# Substitutions in a minibinder against a TusA-related sulfurtransferase

The starting design was a 65-residue minibinder that laid two helices against a TusA-related sulfurtransferase from Aquificales. All structures and binding outcomes described here were computed, not measured.

Target sequence: MSKKEEIKVEGATVPVYRFVEDGITYFEFDTSMLGPPEPMINALAVLKLLDSSDKRVIMINHKKPMGLFDKISDKYDYEIEEIDGKYKIIFKLKE

Starting design: NKKGRKMTDKDLKEYKELFLMLYNWFKRRLKKAKSEESKKKVREGYEKRKKIIIQFIREEFGINQ

On the binder's first helix, L18, M21, L22 and W25 covered target P37, E38 and M40, while D11, E14 and Y15 met target K71 and L68. On the second, I52, I53 and F56 lay across a largely nonpolar surface around target I41 and L44. Salt bridges joined binder R49 to target E38 and binder E59 to target K48.

Each candidate carried one substitution in the binder and was compared with the parent sequence, the best design up to that point.

## R49T

With R49T, the predicted association with the target seemed to deteriorate. In the second helix, R49 had paired with target E38 and rested against target I41. Threonine is short and uncharged, so it probably could not replace that salt bridge, although the candidate could not be placed reliably enough to tell.

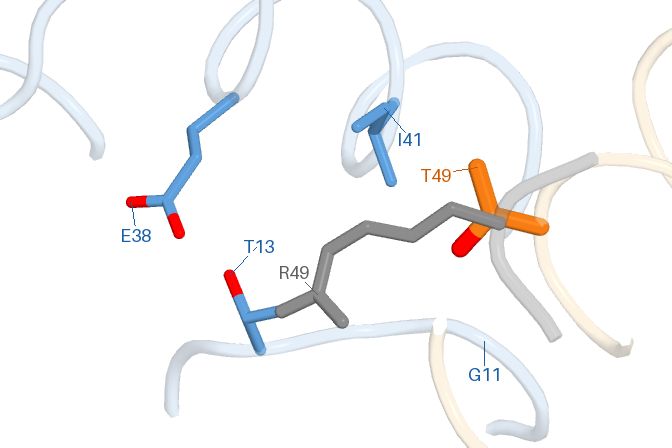
R49T beside target E38 and I41, with the old side chain in gray, the new one in orange and target residues in blue. The close-ups each come from a single predicted structure, whose polar contacts are dashed; the discussion ignores those that don't recur across predictions.

## F56W

F56W gave a worse predicted binder. F56, in the second helix, had nestled against target L44, I72 and Y76, whereas the candidate had no dependable binding geometry. Tryptophan is also aromatic, but its larger double ring may have fitted poorly there.

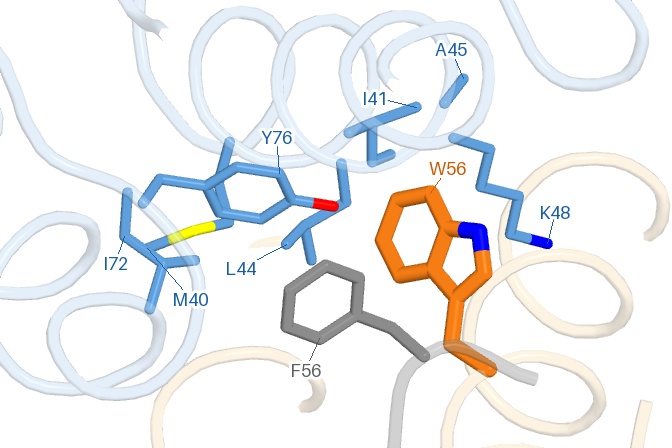
F56W among target L44, K48, I72 and Y76.

## I52N

With I52N, the binder was expected to hold the target less avidly. I52 had extended from the second helix to cover target G11, L44 and A45. The new contacts were uncertain, but a polar amide would plausibly shed water on this surface without finding enough hydrogen bonds in return.

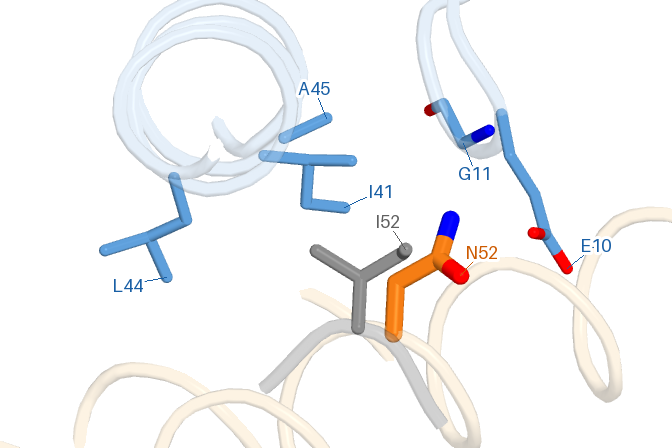
I52N near target G11, I41, L44 and A45.

## I53F

With I53F, the modelled association appeared to weaken. I53, also in the second helix, had touched target I41, and no trustworthy arrangement emerged for its replacement. Both side chains are hydrophobic, which suggested a problem of size or shape.

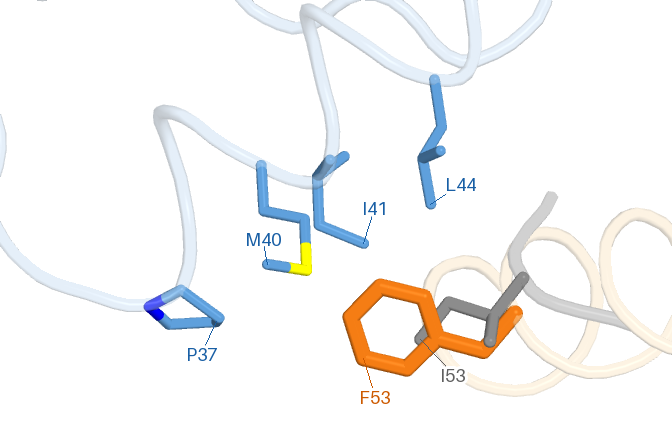
I53F with target P37, M40, I41 and L44.

## R5D

R5D brought essentially no change in predicted binding. From a binder loop, R5 had formed a salt bridge with target D74 and a hydrogen bond to the backbone of target K71, while lying near that lysine's positive charge. Aspartate made no lasting contact, so those interactions apparently added little on balance. The parent sequence was kept.

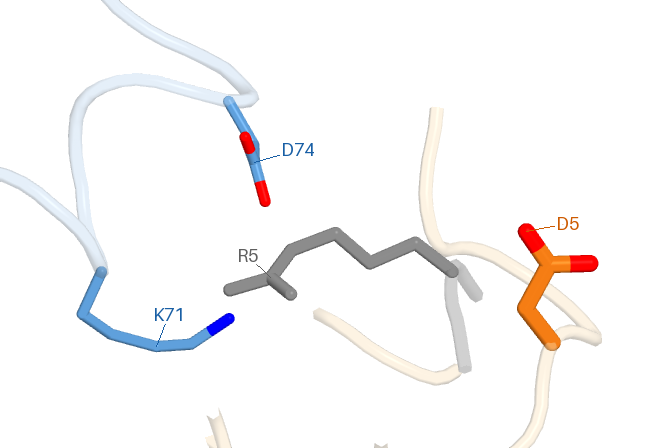
R5D beside target K71 and D74.

## Y15W

With Y15W, the binder was predicted to bind more avidly. In the first helix, tyrosine had leaned on target L68; tryptophan instead reached target L44 and K71. Its broader ring probably covered more nonpolar surface, including the lysine's carbon chain. Although binder E14 now lay near the similarly charged target D70, this candidate became the parent sequence.

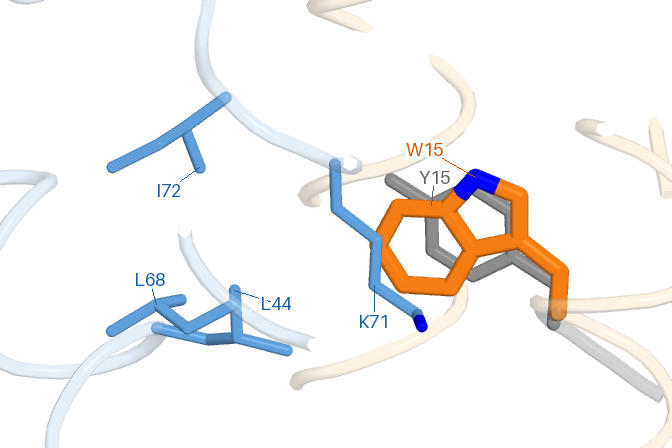
Y15W among target L44, L68, K71 and I72.

## L22K

With L22K, the computed association deteriorated sharply. L22, in the first helix, had sat against target P37, and the candidate found no convincing position on the target. Burying a charge against the nonpolar proline ring was a likely cost.

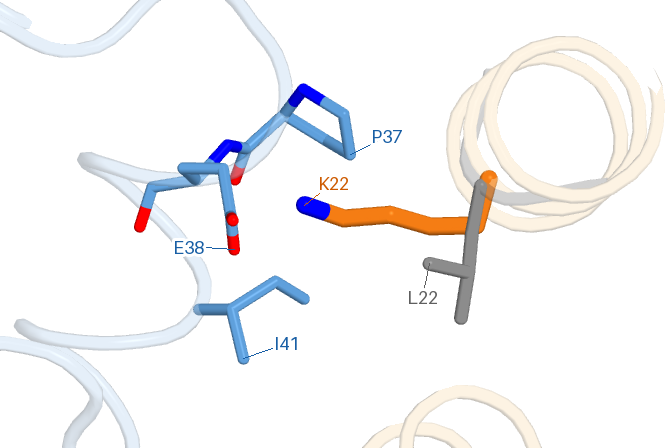
L22K laid onto the earlier design's pose, with target P37, E38 and I41.

## E60Y

E60Y produced a far better predicted binder. In the second helix, glutamate had only grazed target K71, D74 and K75. Tyrosine hydrogen-bonded to the backbone of target I72 and D74 and pressed against target I72 and K75. It likely helped by combining a ring for packing with a hydroxyl for backbone bonding, while removing a negative charge near target D74. E60Y joined Y15W in the parent sequence.

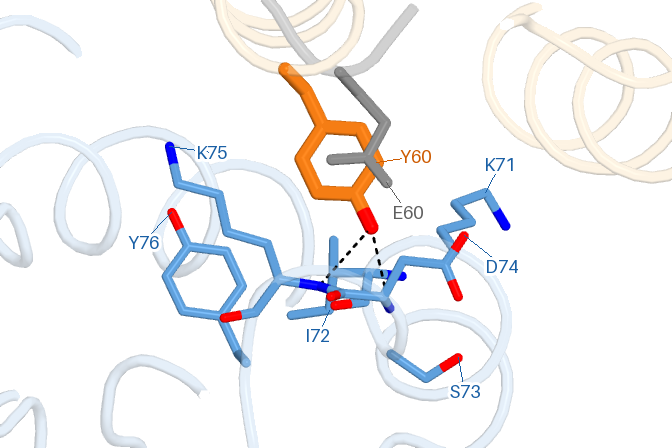
E60Y alongside target I72, D74, K75 and Y76.

## F56Y

With F56Y, the binder was expected to bind far less avidly. Tyrosine touched target L44 and I72 just as phenylalanine had, so the contacts did not explain the loss. One possibility was that the added hydroxyl was buried without a partner.

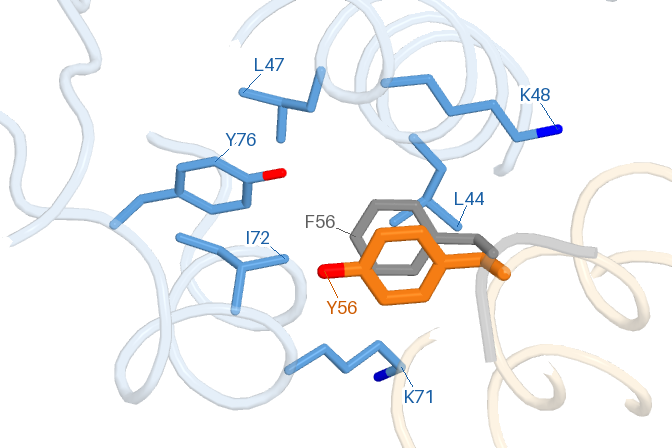
F56Y among target L44, L47, I72 and Y76.

## Y60D

With Y60D, the predicted association seemed to decline. Aspartate merely brushed target K71 and K75, giving up the tyrosine's backbone hydrogen bonds and packing. Elsewhere, binder I52 gained contact with target L44, and binder E14 stopped resting on target K71. Both acidic residues had now fared worse than tyrosine here, consistent with a site that suits a neutral ring.

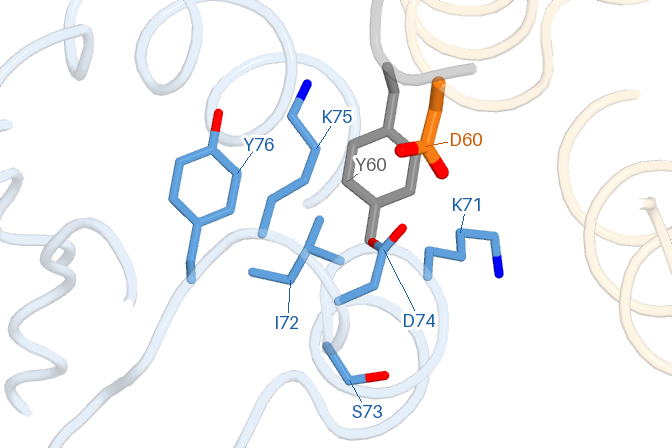
Y60D near target K71, I72, D74 and K75.

## I52H

I52H made a much worse binder in the prediction. In the parent sequence, I52 contacted target E10, G11, I41 and A45; histidine kept only the loop residues E10 and G11. Binder W25 also lost target E38, while binder F56 picked up target K48. As with asparagine, a more polar side chain seemed a poor match for the nonpolar face of the target helix.

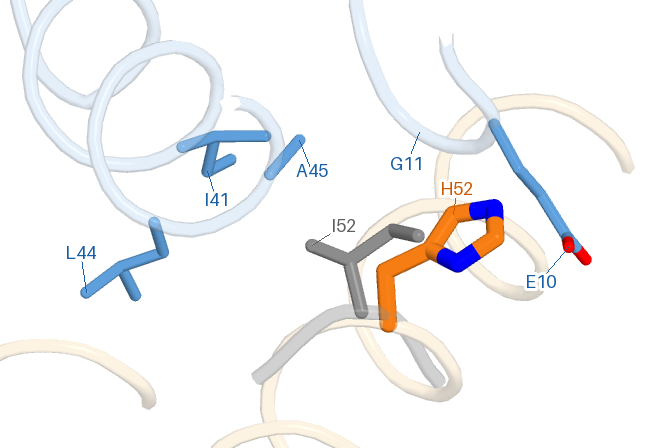
I52H with target E10, G11, I41 and A45.

## F56I

With F56I, the modelled binder held the target far less avidly. The phenyl ring had lain against target L44 and I72, but where isoleucine would sit remained unresolved. Taken with the tryptophan and tyrosine candidates, this suggested that the site needed both the shape and the nonpolar character of phenylalanine.

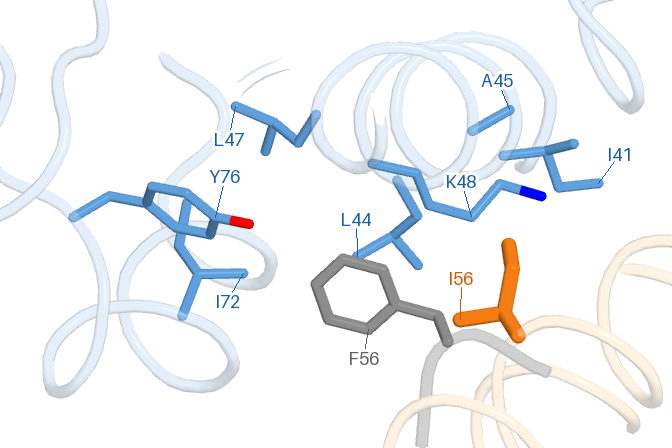
F56I among target I41, L44, I72 and Y76.

## R49D

With R49D, the computed association fell off steeply. Aspartate still touched target I41, and binder F56 gained contact with target Y76, but the salt bridge to target E38 was gone. Threonine had removed the positive charge and aspartate reversed it, which may have added repulsion to the lost attraction.

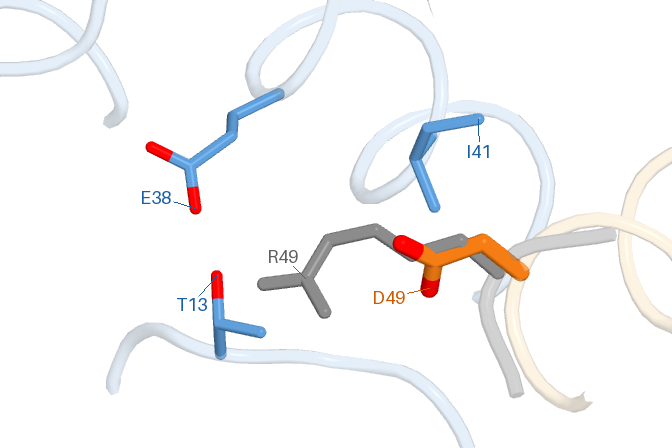
R49D beside target T13, E38 and I41.

## E14S

E14S yielded a better predicted binder. In the first helix, E14 had touched target K71 and made a backbone hydrogen bond with it, but its charge lay close to target D70. Serine also touched and hydrogen-bonded to that lysine, so relief of repulsion was the likely benefit. E14S was carried forward with Y15W and E60Y.

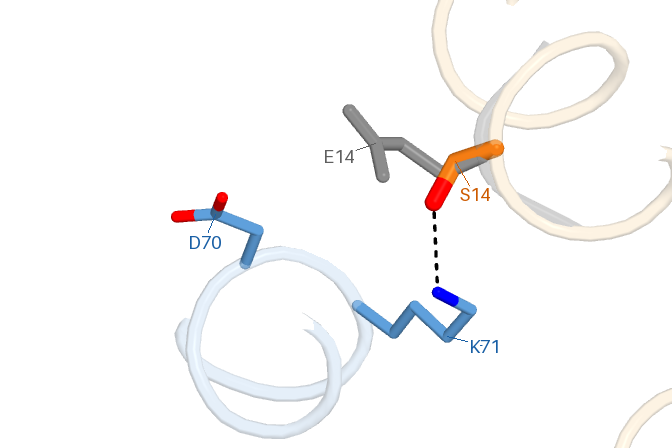
E14S next to target D70 and K71.

## L22R

With L22R, the binder was predicted to bind much less avidly. Arginine kept the leucine's contacts with target P37 and I41, but the interface shifted. Binder S14 lost its packing against target K71, binder I52 lost target I41, and binder Y60 lost a hydrogen bond to the backbone of target K75. New contacts from binder I53 and F56 to target L44 and Y76, respectively, evidently did not compensate. As with lysine, a long, charged side chain seemed ill-suited to this nonpolar patch.

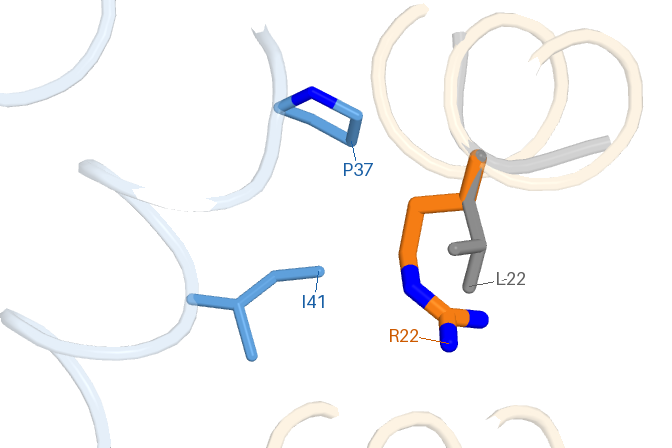
L22R against target P37 and I41.

## R5K

With R5K, the predicted association seemed to hold. In this parent sequence, the loop arginine simply rested on target D74; lysine kept that contact and added a salt bridge. As with R5D, charge pairing here appeared to matter little, and the substitution was not retained.

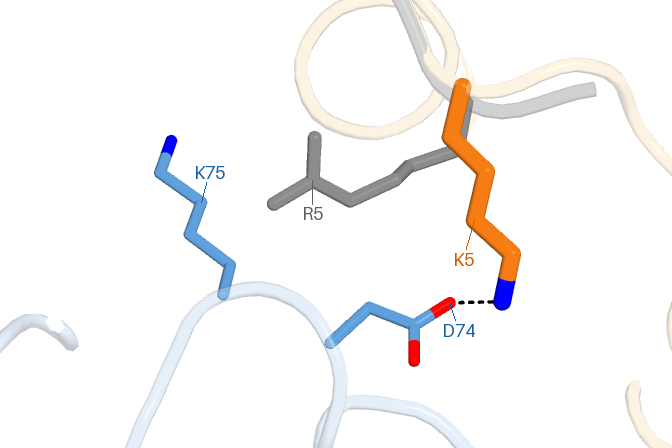
R5K near target D74 and K75.

## E14S+Y15W+E60Y

The best design overall carried E14S+Y15W+E60Y. It was predicted to bind far better than the starting design, and its interface was modelled with confidence.

Final design: NKKGRKMTDKDLKSWKELFLMLYNWFKRRLKKAKSEESKKKVREGYEKRKKIIIQFIREYFGINQ

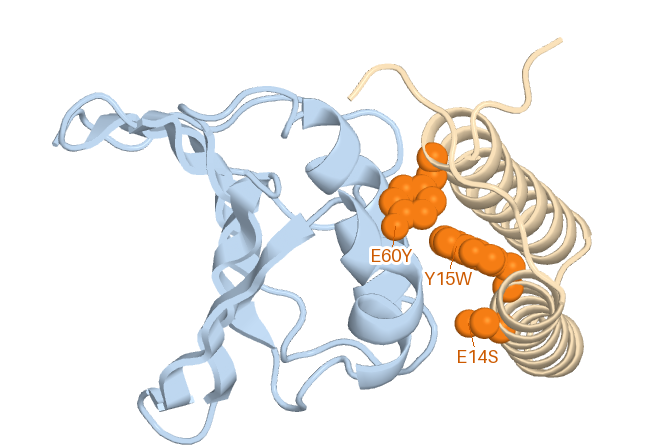
The whole final complex, with the target in pale blue, the binder in pale orange and the side chains of E14S+Y15W+E60Y as orange spheres.

## What this target wants from a binder

The predictions favored closely fitting hydrophobic side chains over target P37, I41, L44, A45 and I72. On the binder, that meant leucine at 22, isoleucine at 52 and 53, phenylalanine at 56 and tryptophan at 15.

Around this core, they favored binder arginine at 49 to pair with target E38, tyrosine at 60 to engage the backbone of target I72, D74 and K75, and a small, neutral serine at 14 beside target K71. Binder position 5 tolerated either charge. Binder L18, M21, W25 and E59 also made contacts, but their importance went untested.

The predictions argued against positive charge at binder position 22, polar residues at 52, a bulky ring at 53, and acidic residues at 14, 49 or 60. At 56, even conservative substitutions lowered predicted binding.